Student: How does a binder hold on to a helical surface where greasy side chains lie among acids and bases? It has to cover the nonpolar patches without stranding the charges beside them. The target here is a nucleotide pyrophosphohydrolase, possibly just one domain of it.

Target sequence: MDIRTAQDLMLQIYGDRDKKRGVEGTFMWLVEEIGELSVAIRKKEIKNIKEEFADVLAWLFSLANVLNIDISNCFMEKYCYVCPRCKSSPCKCNL

The starting design is an 88-residue minibinder: SEEERDELTDALIRSSFKLLGRQLQLFLLKQRHPQVIQEKADAEGAGDGESAAAFAARQVQIEENIPDAKVAIVEFQEIIAILEQLLQ

Predicted complex (target, then binder):
């Protein structure tokens, strides 16, 4: 499954709920879900870590759908096979 | 016990992110509120009744969500204070 298909899936499943919730509420839930991922990582429970990665990604897609942003397009515009700053792969930027 | 402290630590982390999320939501709602009021007025002046009705509904939603966010912030602050005291 590619990024665009996964984002469209979130629109099909949750699009109406996300629109009613609005940008601000959807962003709030994304932040909360990052907290759930943080807890899963701290506990080192691989099954829960995988689940929270999926949940965080789902909230990010929902937020993009409410904002009418195509994540696949914006990602490729910035990260087209090289570091966007130094234009190299691997990145050659100084730390 | 070690297990109890571990559970309290998880709760503290979750509550901290819930608080942050609500604080950010509240900030964004307060920024959006005057914009929606202006957008409603602009749509009314243009005779676009459908847009004006949509912005009016959005205004009501924001006005309902602001006090809910404020209540949640206070509640999570209180929970965090209790959790921090228990972890001492």
């Amino acid at each position: 499954m590619d990024i665009r298909t996964a984002q469209d899936l979130m629109l099909q499943i949750y699009g109406d709920r996300d629109k009613k919730r609005g940008v601000e509420g959807t962003f709030m839930w994304l932040v909360e879900e990052i907290g759930e991922l943080s807890v899963a990582i701290r506990k080192k429970e691989i099954k829960n870590i995988k689940e929270e990665f999926a949940d965080v990604l789902a909230w990010l897609f929902s937020l993009a759908n409410v904002l009418n942003i195509d994540i696949s397009n914006c990602f490729m515009e910035k990260y087209c096979y090289v570091c966007p700053r130094c234009k190299s792969s691997p990145c050659k930027c100084n730390l | 016990s070690e297990e109890e402290r571990d559970e309290l630590t998880d709760a503290l982390i979750r509550s901290s992110f819930k608080l942050l999320g609500r604080q950010l939501q509240l900030f964004l709602l307060k920024q959006r509120h005057p914009q929606v009021i202006q957008e409603k007025a602009d749509a009314e002046g243009a005779g676009d009744g459908e847009s004006a009705a949509a912005f009016a509904a959005r205004q009501v939603q924001i006005e309902e969500n602001i006090p809910d966010a404020k209540v949640a912030i206070v509640e999570f602050q209180e929970i965090i204070a209790i959790l921090e005291q228990l972890l001492q």

Tutor: The site runs from the target's acidic E24, past nonpolar F27, M28 and V31, to acidic E32 and E36, and on to V39 and basic R42 and K43. The binder lays its first helix along this stretch, while its second helix approaches the E24 end. All structures and effects on binding discussed here come from computed models of the complex, not from measurement.

Student: What happens with L29N, in the binder's first helix?

Tutor: Predicted affinity falls. Leucine rests against the target's E24, and asparagine does too, so the contacts alone don't explain the loss. Leucine may suit the carbon stem of that glutamate better.

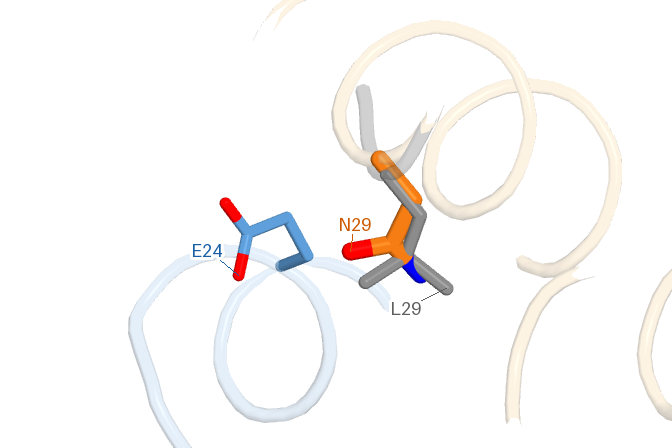
L29N beside target E24, with the old side chain gray, the new one orange and the target's residue blue. Here and below, any dashes link polar atoms that lie close in one sampled model; some don't hold up in repeat predictions, and the text doesn't count them.

Student: And R14G+Q25N?

Tutor: This mutant ranks far lower, with no reliable placement on the target. In the parent sequence, R14 lies against target V39 and forms a salt bridge with E36, while Q25 touches target E24 and M28. Glycine removes the charge and tends to loosen helices, and asparagine shortens the reach at 25. Either could be responsible.

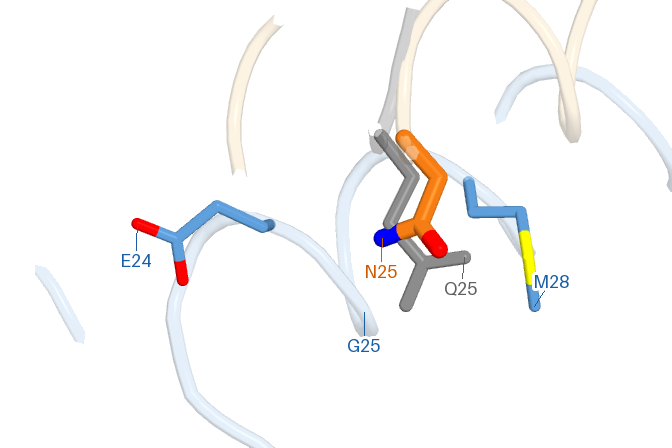
Q25N with target E24, G25 and M28.

Student: What does the binder mutation R32L do?

Tutor: Predicted affinity falls sharply, and the binding arrangement becomes uncertain. The arginine only grazes target E24, which hardly accounts for so large an effect. Its positive charge may be useful near that acid.

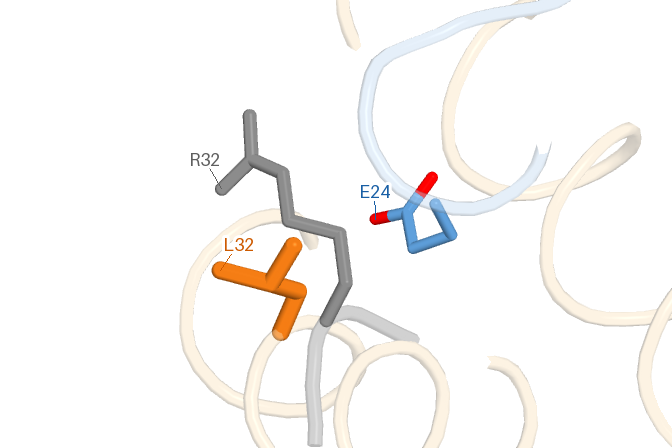
R32L near target E24.

Student: How about R22K, which swaps one base for another?

Tutor: It ranks lower. Both side chains lean on target M28, so no contact is obviously lost. Perhaps arginine's broad, flat guanidinium group covers methionine better than lysine's narrow tip does.

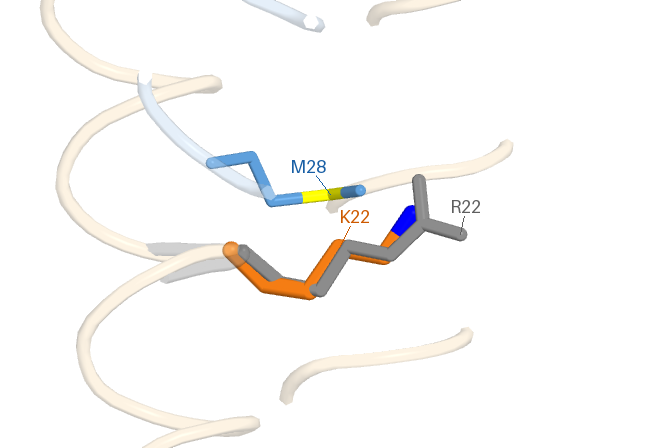
R22K beside target M28.

Student: What comes of F17A+L28K?

Tutor: The pair lowers predicted affinity. The binder's F17 covers target I34 and G35, where glycine's lack of a side chain leaves room for a ring. Alanine only skims target V31, E32 and G35. Lysine at 28 keeps leucine's contact with target E24 and adds F27, while binder D6 loses its salt bridge to target K43. The missing ring is a plausible cause, but neither mutation is tested alone.

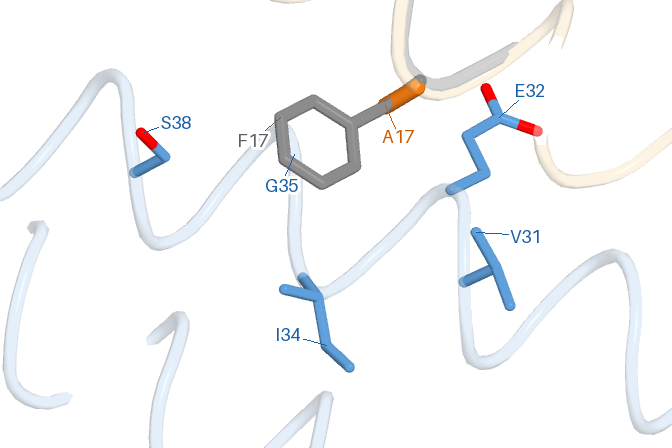
F17A with target V31, E32, I34, G35 and S38.

Student: And an acid at binder position 29, L29E?

Tutor: That ranks below the parent sequence. Glutamate still touches target E24 but brings a like charge close to it, which probably costs something. Binder R32 gains a firmer contact with E24, evidently without making up the difference.

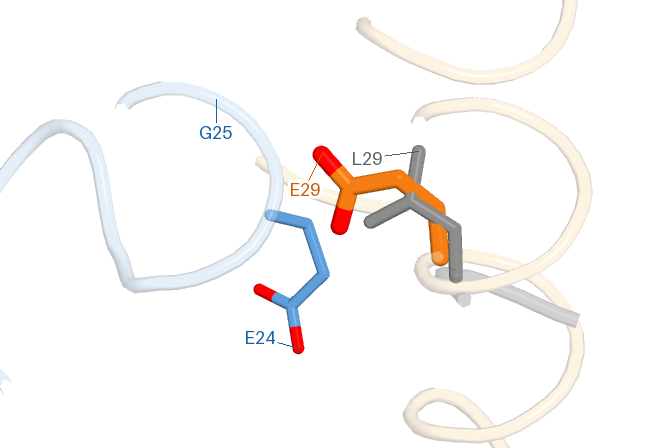
L29E near target E24 and G25.

Student: How does R22I+Q25N fare?

Tutor: Predicted affinity falls a long way, and the model finds no dependable complex. Both original residues touch target M28, and Q25 also reaches E24. The replacements are shorter and less favorable in a helix, so coverage of that patch may suffer. Q25N has now appeared in two large losses, though always with a partner.

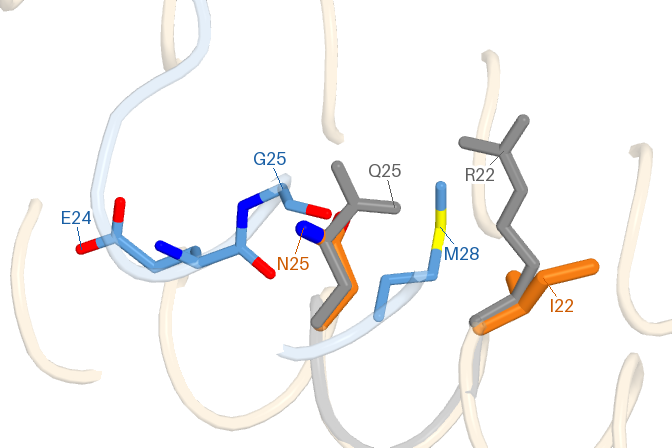
R22I and Q25N with target E24, G25 and M28.

Student: What about D6K, near the start of the first helix?

Tutor: It ranks much lower, with no convincing bound arrangement. The aspartate forms salt bridges with target R42 and K43. Lysine would face those bases with another positive charge, so attraction presumably turns into repulsion.

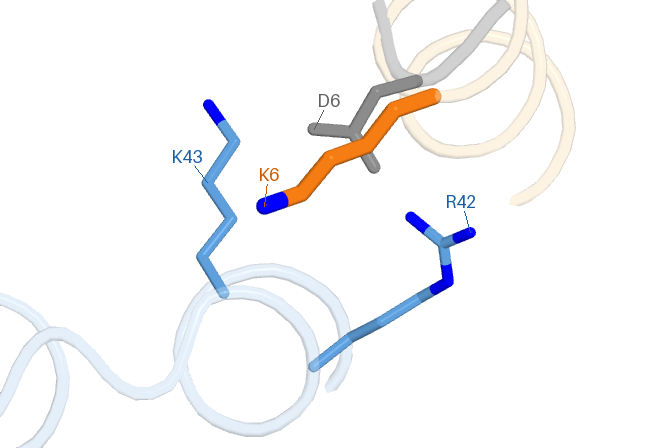
D6K with target R42 and K43.

Student: And F17P?

Tutor: There is a steep fall in predicted affinity, and the binder's position can't be trusted. Proline removes the ring that covers target I34 and G35. It also lacks the backbone hydrogen needed for helical hydrogen bonding, so it may distort the helix in the middle of the interface.

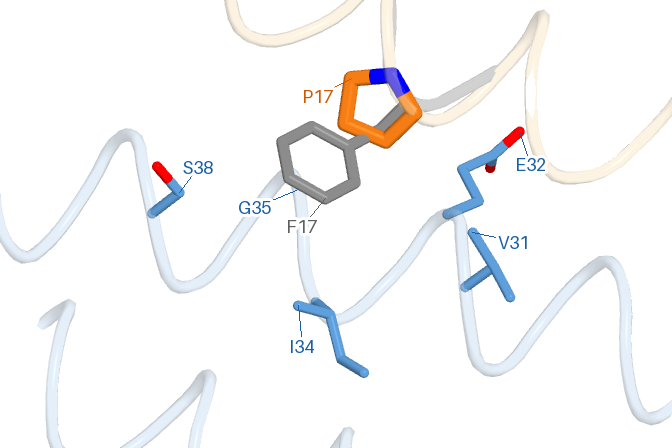
F17P with target V31, E32, I34, G35 and S38.

Student: What is the effect of L24R?

Tutor: The ranking is about the same, and the starting design remains the parent sequence. Leucine sits against target F27, and arginine keeps that contact. Its long carbon stem may stand in for leucine, and its charged end is also compatible with an aromatic ring.

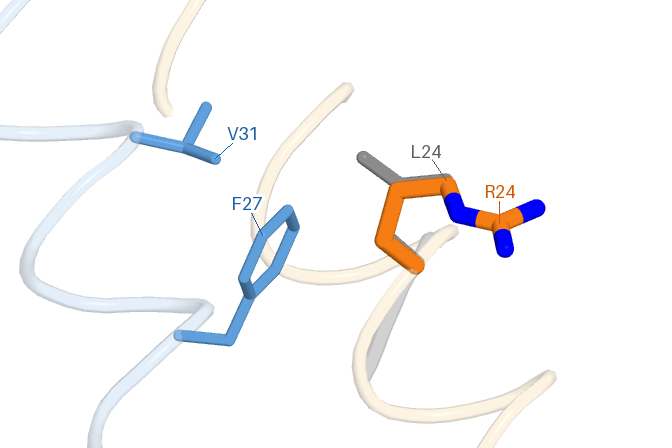
L24R beside target F27 and V31.

Student: How does L20I compare?

Tutor: Predicted affinity falls. Both isomers touch target V31, so the contacts offer no clear reason. Isoleucine branches closer to the backbone, which may fit this spot, or the helix itself, less well.

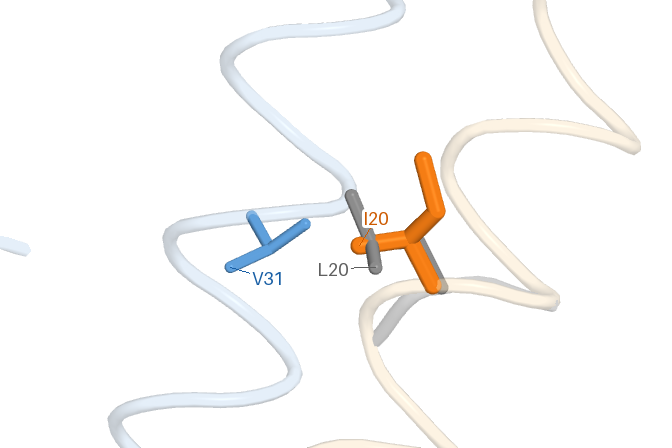
L20I beside target V31.

Student: What happens with Q25W?

Tutor: Predicted affinity rises, and this mutant becomes the parent sequence. Tryptophan keeps glutamine's contacts with target E24 and M28 and adds G25. As with binder F17, an aromatic ring now meets a target glycine, probably covering surface that a smaller side chain leaves open. Binder R22 also gains a salt bridge to target E32, which may contribute.

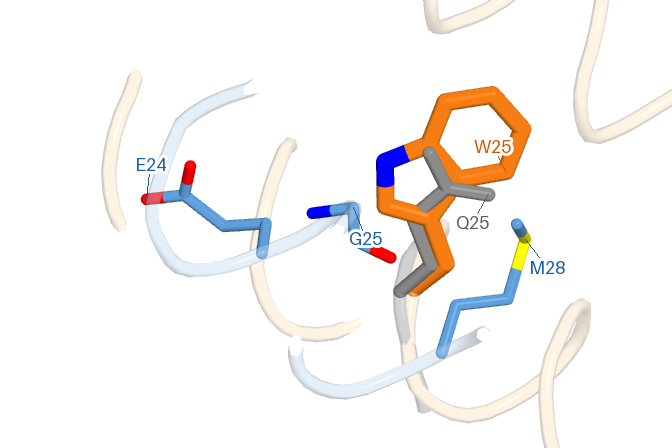
Q25W with target E24, G25 and M28.

Student: With W25 in place, what does R22Q+Q61E do?

Tutor: It ranks far lower and yields no credible docking. Glutamine at 22 cannot form the salt bridge to target E32 and may cover M28 less well. In the second helix, Q61 makes a hydrogen bond to the backbone of target K20, and glutamate lacks its amide hydrogens. Both mutations also make the binder more negative near target acids. Their shares of the loss can't be separated.

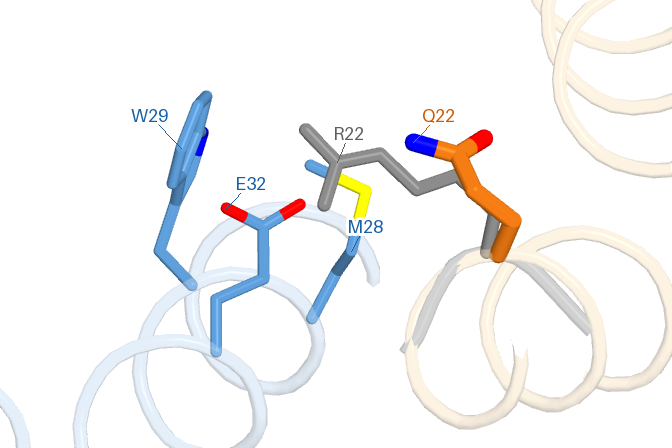
R22Q with target M28, W29 and E32.

Student: And R22K+R32A?

Tutor: This one ranks lower. Lysine preserves both the contact with target M28 and the salt bridge to E32, and binder K18 gains a bridge to that same acid. Binder R32, which rests on target E24 in this parent sequence, becomes an alanine that scarcely reaches it. R22K and R32L each lost ground alone earlier, so both positions may contribute.

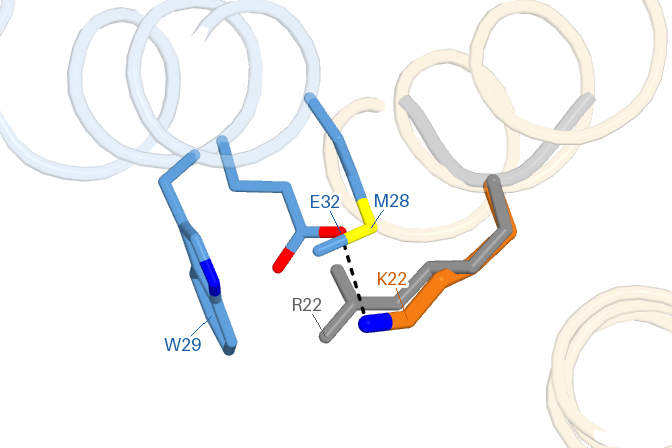
R22K with target M28, W29 and E32.

Student: What about a base at binder position 29, L29R?

Tutor: Predicted affinity falls heavily. Leucine's contact with target E24 gives way to a complex too uncertain to interpret. One might expect arginine to pair with that glutamate, but a nearby opposite charge doesn't guarantee a workable salt bridge.

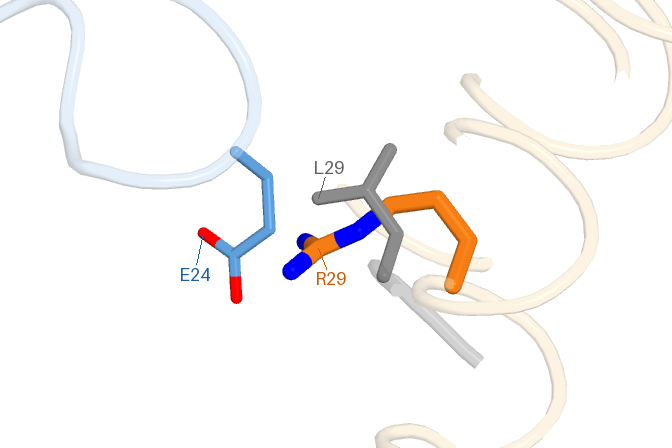
L29R near target E24.

Student: And L29K?

Tutor: It also ranks far lower, again without a trustworthy placement. Leucine beside target E24 has now outranked an amide, an acid and both bases, although only the bases were tried alongside W25. That suggests the position needs nonpolar bulk more than a charge partner for E24.

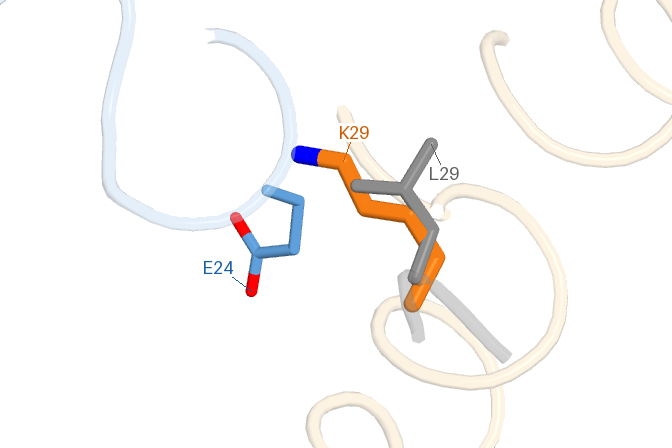
L29K near target E24.

Student: What does R58E do in the second helix?

Tutor: It ranks higher and is carried forward with W25. The contacts don't explain this. Arginine's salt bridge with target E24 is replaced by a like charge close to that acid, and binder Q61 loses its hydrogen bond to the backbone of target K20. The benefit might lie in how the binder's own helices settle together, but that is conjecture.

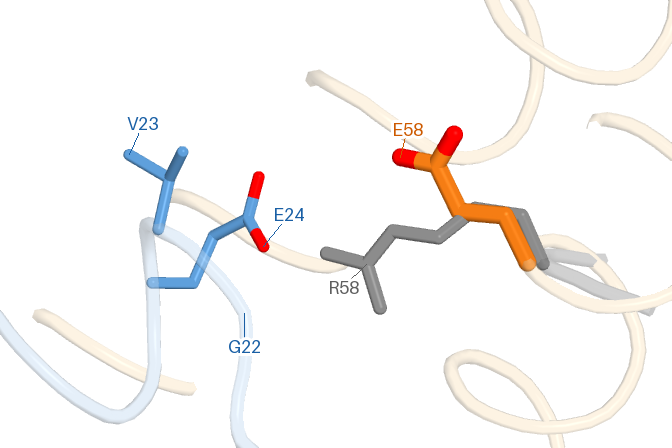
R58E with target G22, V23 and E24.

Student: How does T9I+G21A fare?

Tutor: Predicted affinity rises, and both mutations join the parent sequence. Isoleucine lies against target R42, as threonine did. Glycine at 21 hardly reaches target M28 and V31, whereas alanine sits against both and E32 as well. Its methyl group may fill a small gap and steady the helix, though without single mutants neither change can take the credit.

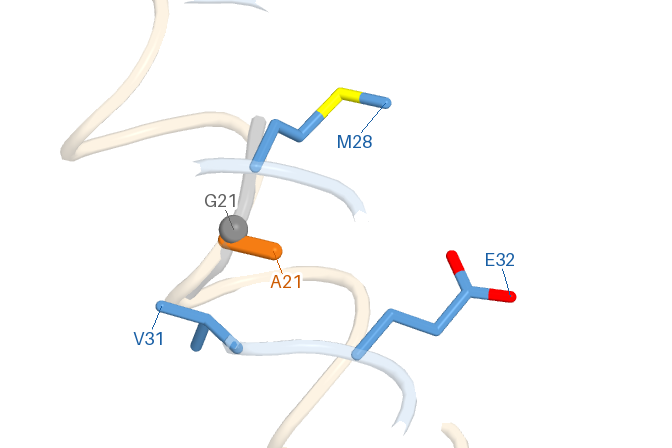
G21A with target M28, V31 and E32.

Student: Which design comes out best overall?

Tutor: The one carrying T9I+G21A+Q25W+R58E. It ranks far higher than the starting design, and its interface is predicted with confidence.

Its sequence is: SEEERDELIDALIRSSFKLLARQLWLFLLKQRHPQVIQEKADAEGAGDGESAAAFAAEQVQIEENIPDAKVAIVEFQEIIAILEQLLQ

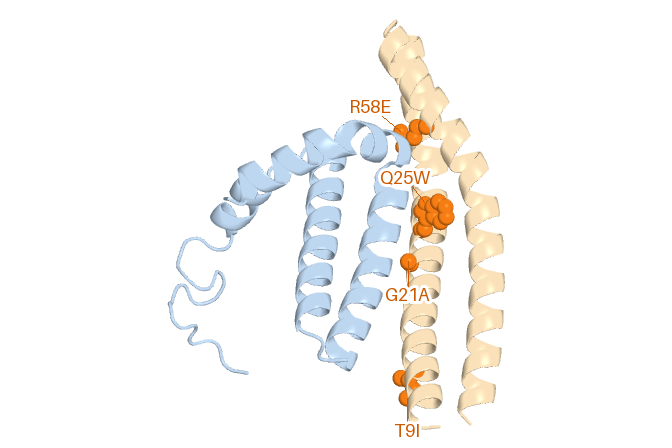
The whole final complex, with the target pale blue, the binder pale orange and the side chains that differ from the start as orange spheres.

Student: So what does this target want from a binder?

Tutor: The predictions favor a long helix whose chemistry changes in step with the target's. At the basic end, acids at binder positions 6, 7 and 10 pair with the target's R42 and K43 patch, while I9 rests on target R42 and I13 on V39. Further along, arginines at binder positions 14 and 22 bridge to target E36 and E32, respectively.

Among these charges, the models favor nonpolar side chains sized to the available room. The binder's aromatic F17 and W25 meet target G35 and G25. Binder L20 covers target V31, and the small A21, adopted together with I9, fits against target M28 and V31. Binder L24 and L28 touch target F27, with arginine tolerated at 24, and binder L29 and R32 lie against target E24. In the second helix, glutamate is preferred to arginine at 58, for reasons the contacts leave open.

The predictions argue against a positive charge at binder position 6, proline at 17, polar or charged residues at 29, and giving up the arginines at 22 or 32. Shrinking 14, 17 or 25 also looks risky, though that evidence comes largely from paired mutations. Even close substitutes such as L20I and R22K lower predicted affinity, so side-chain shape seems to matter along with charge.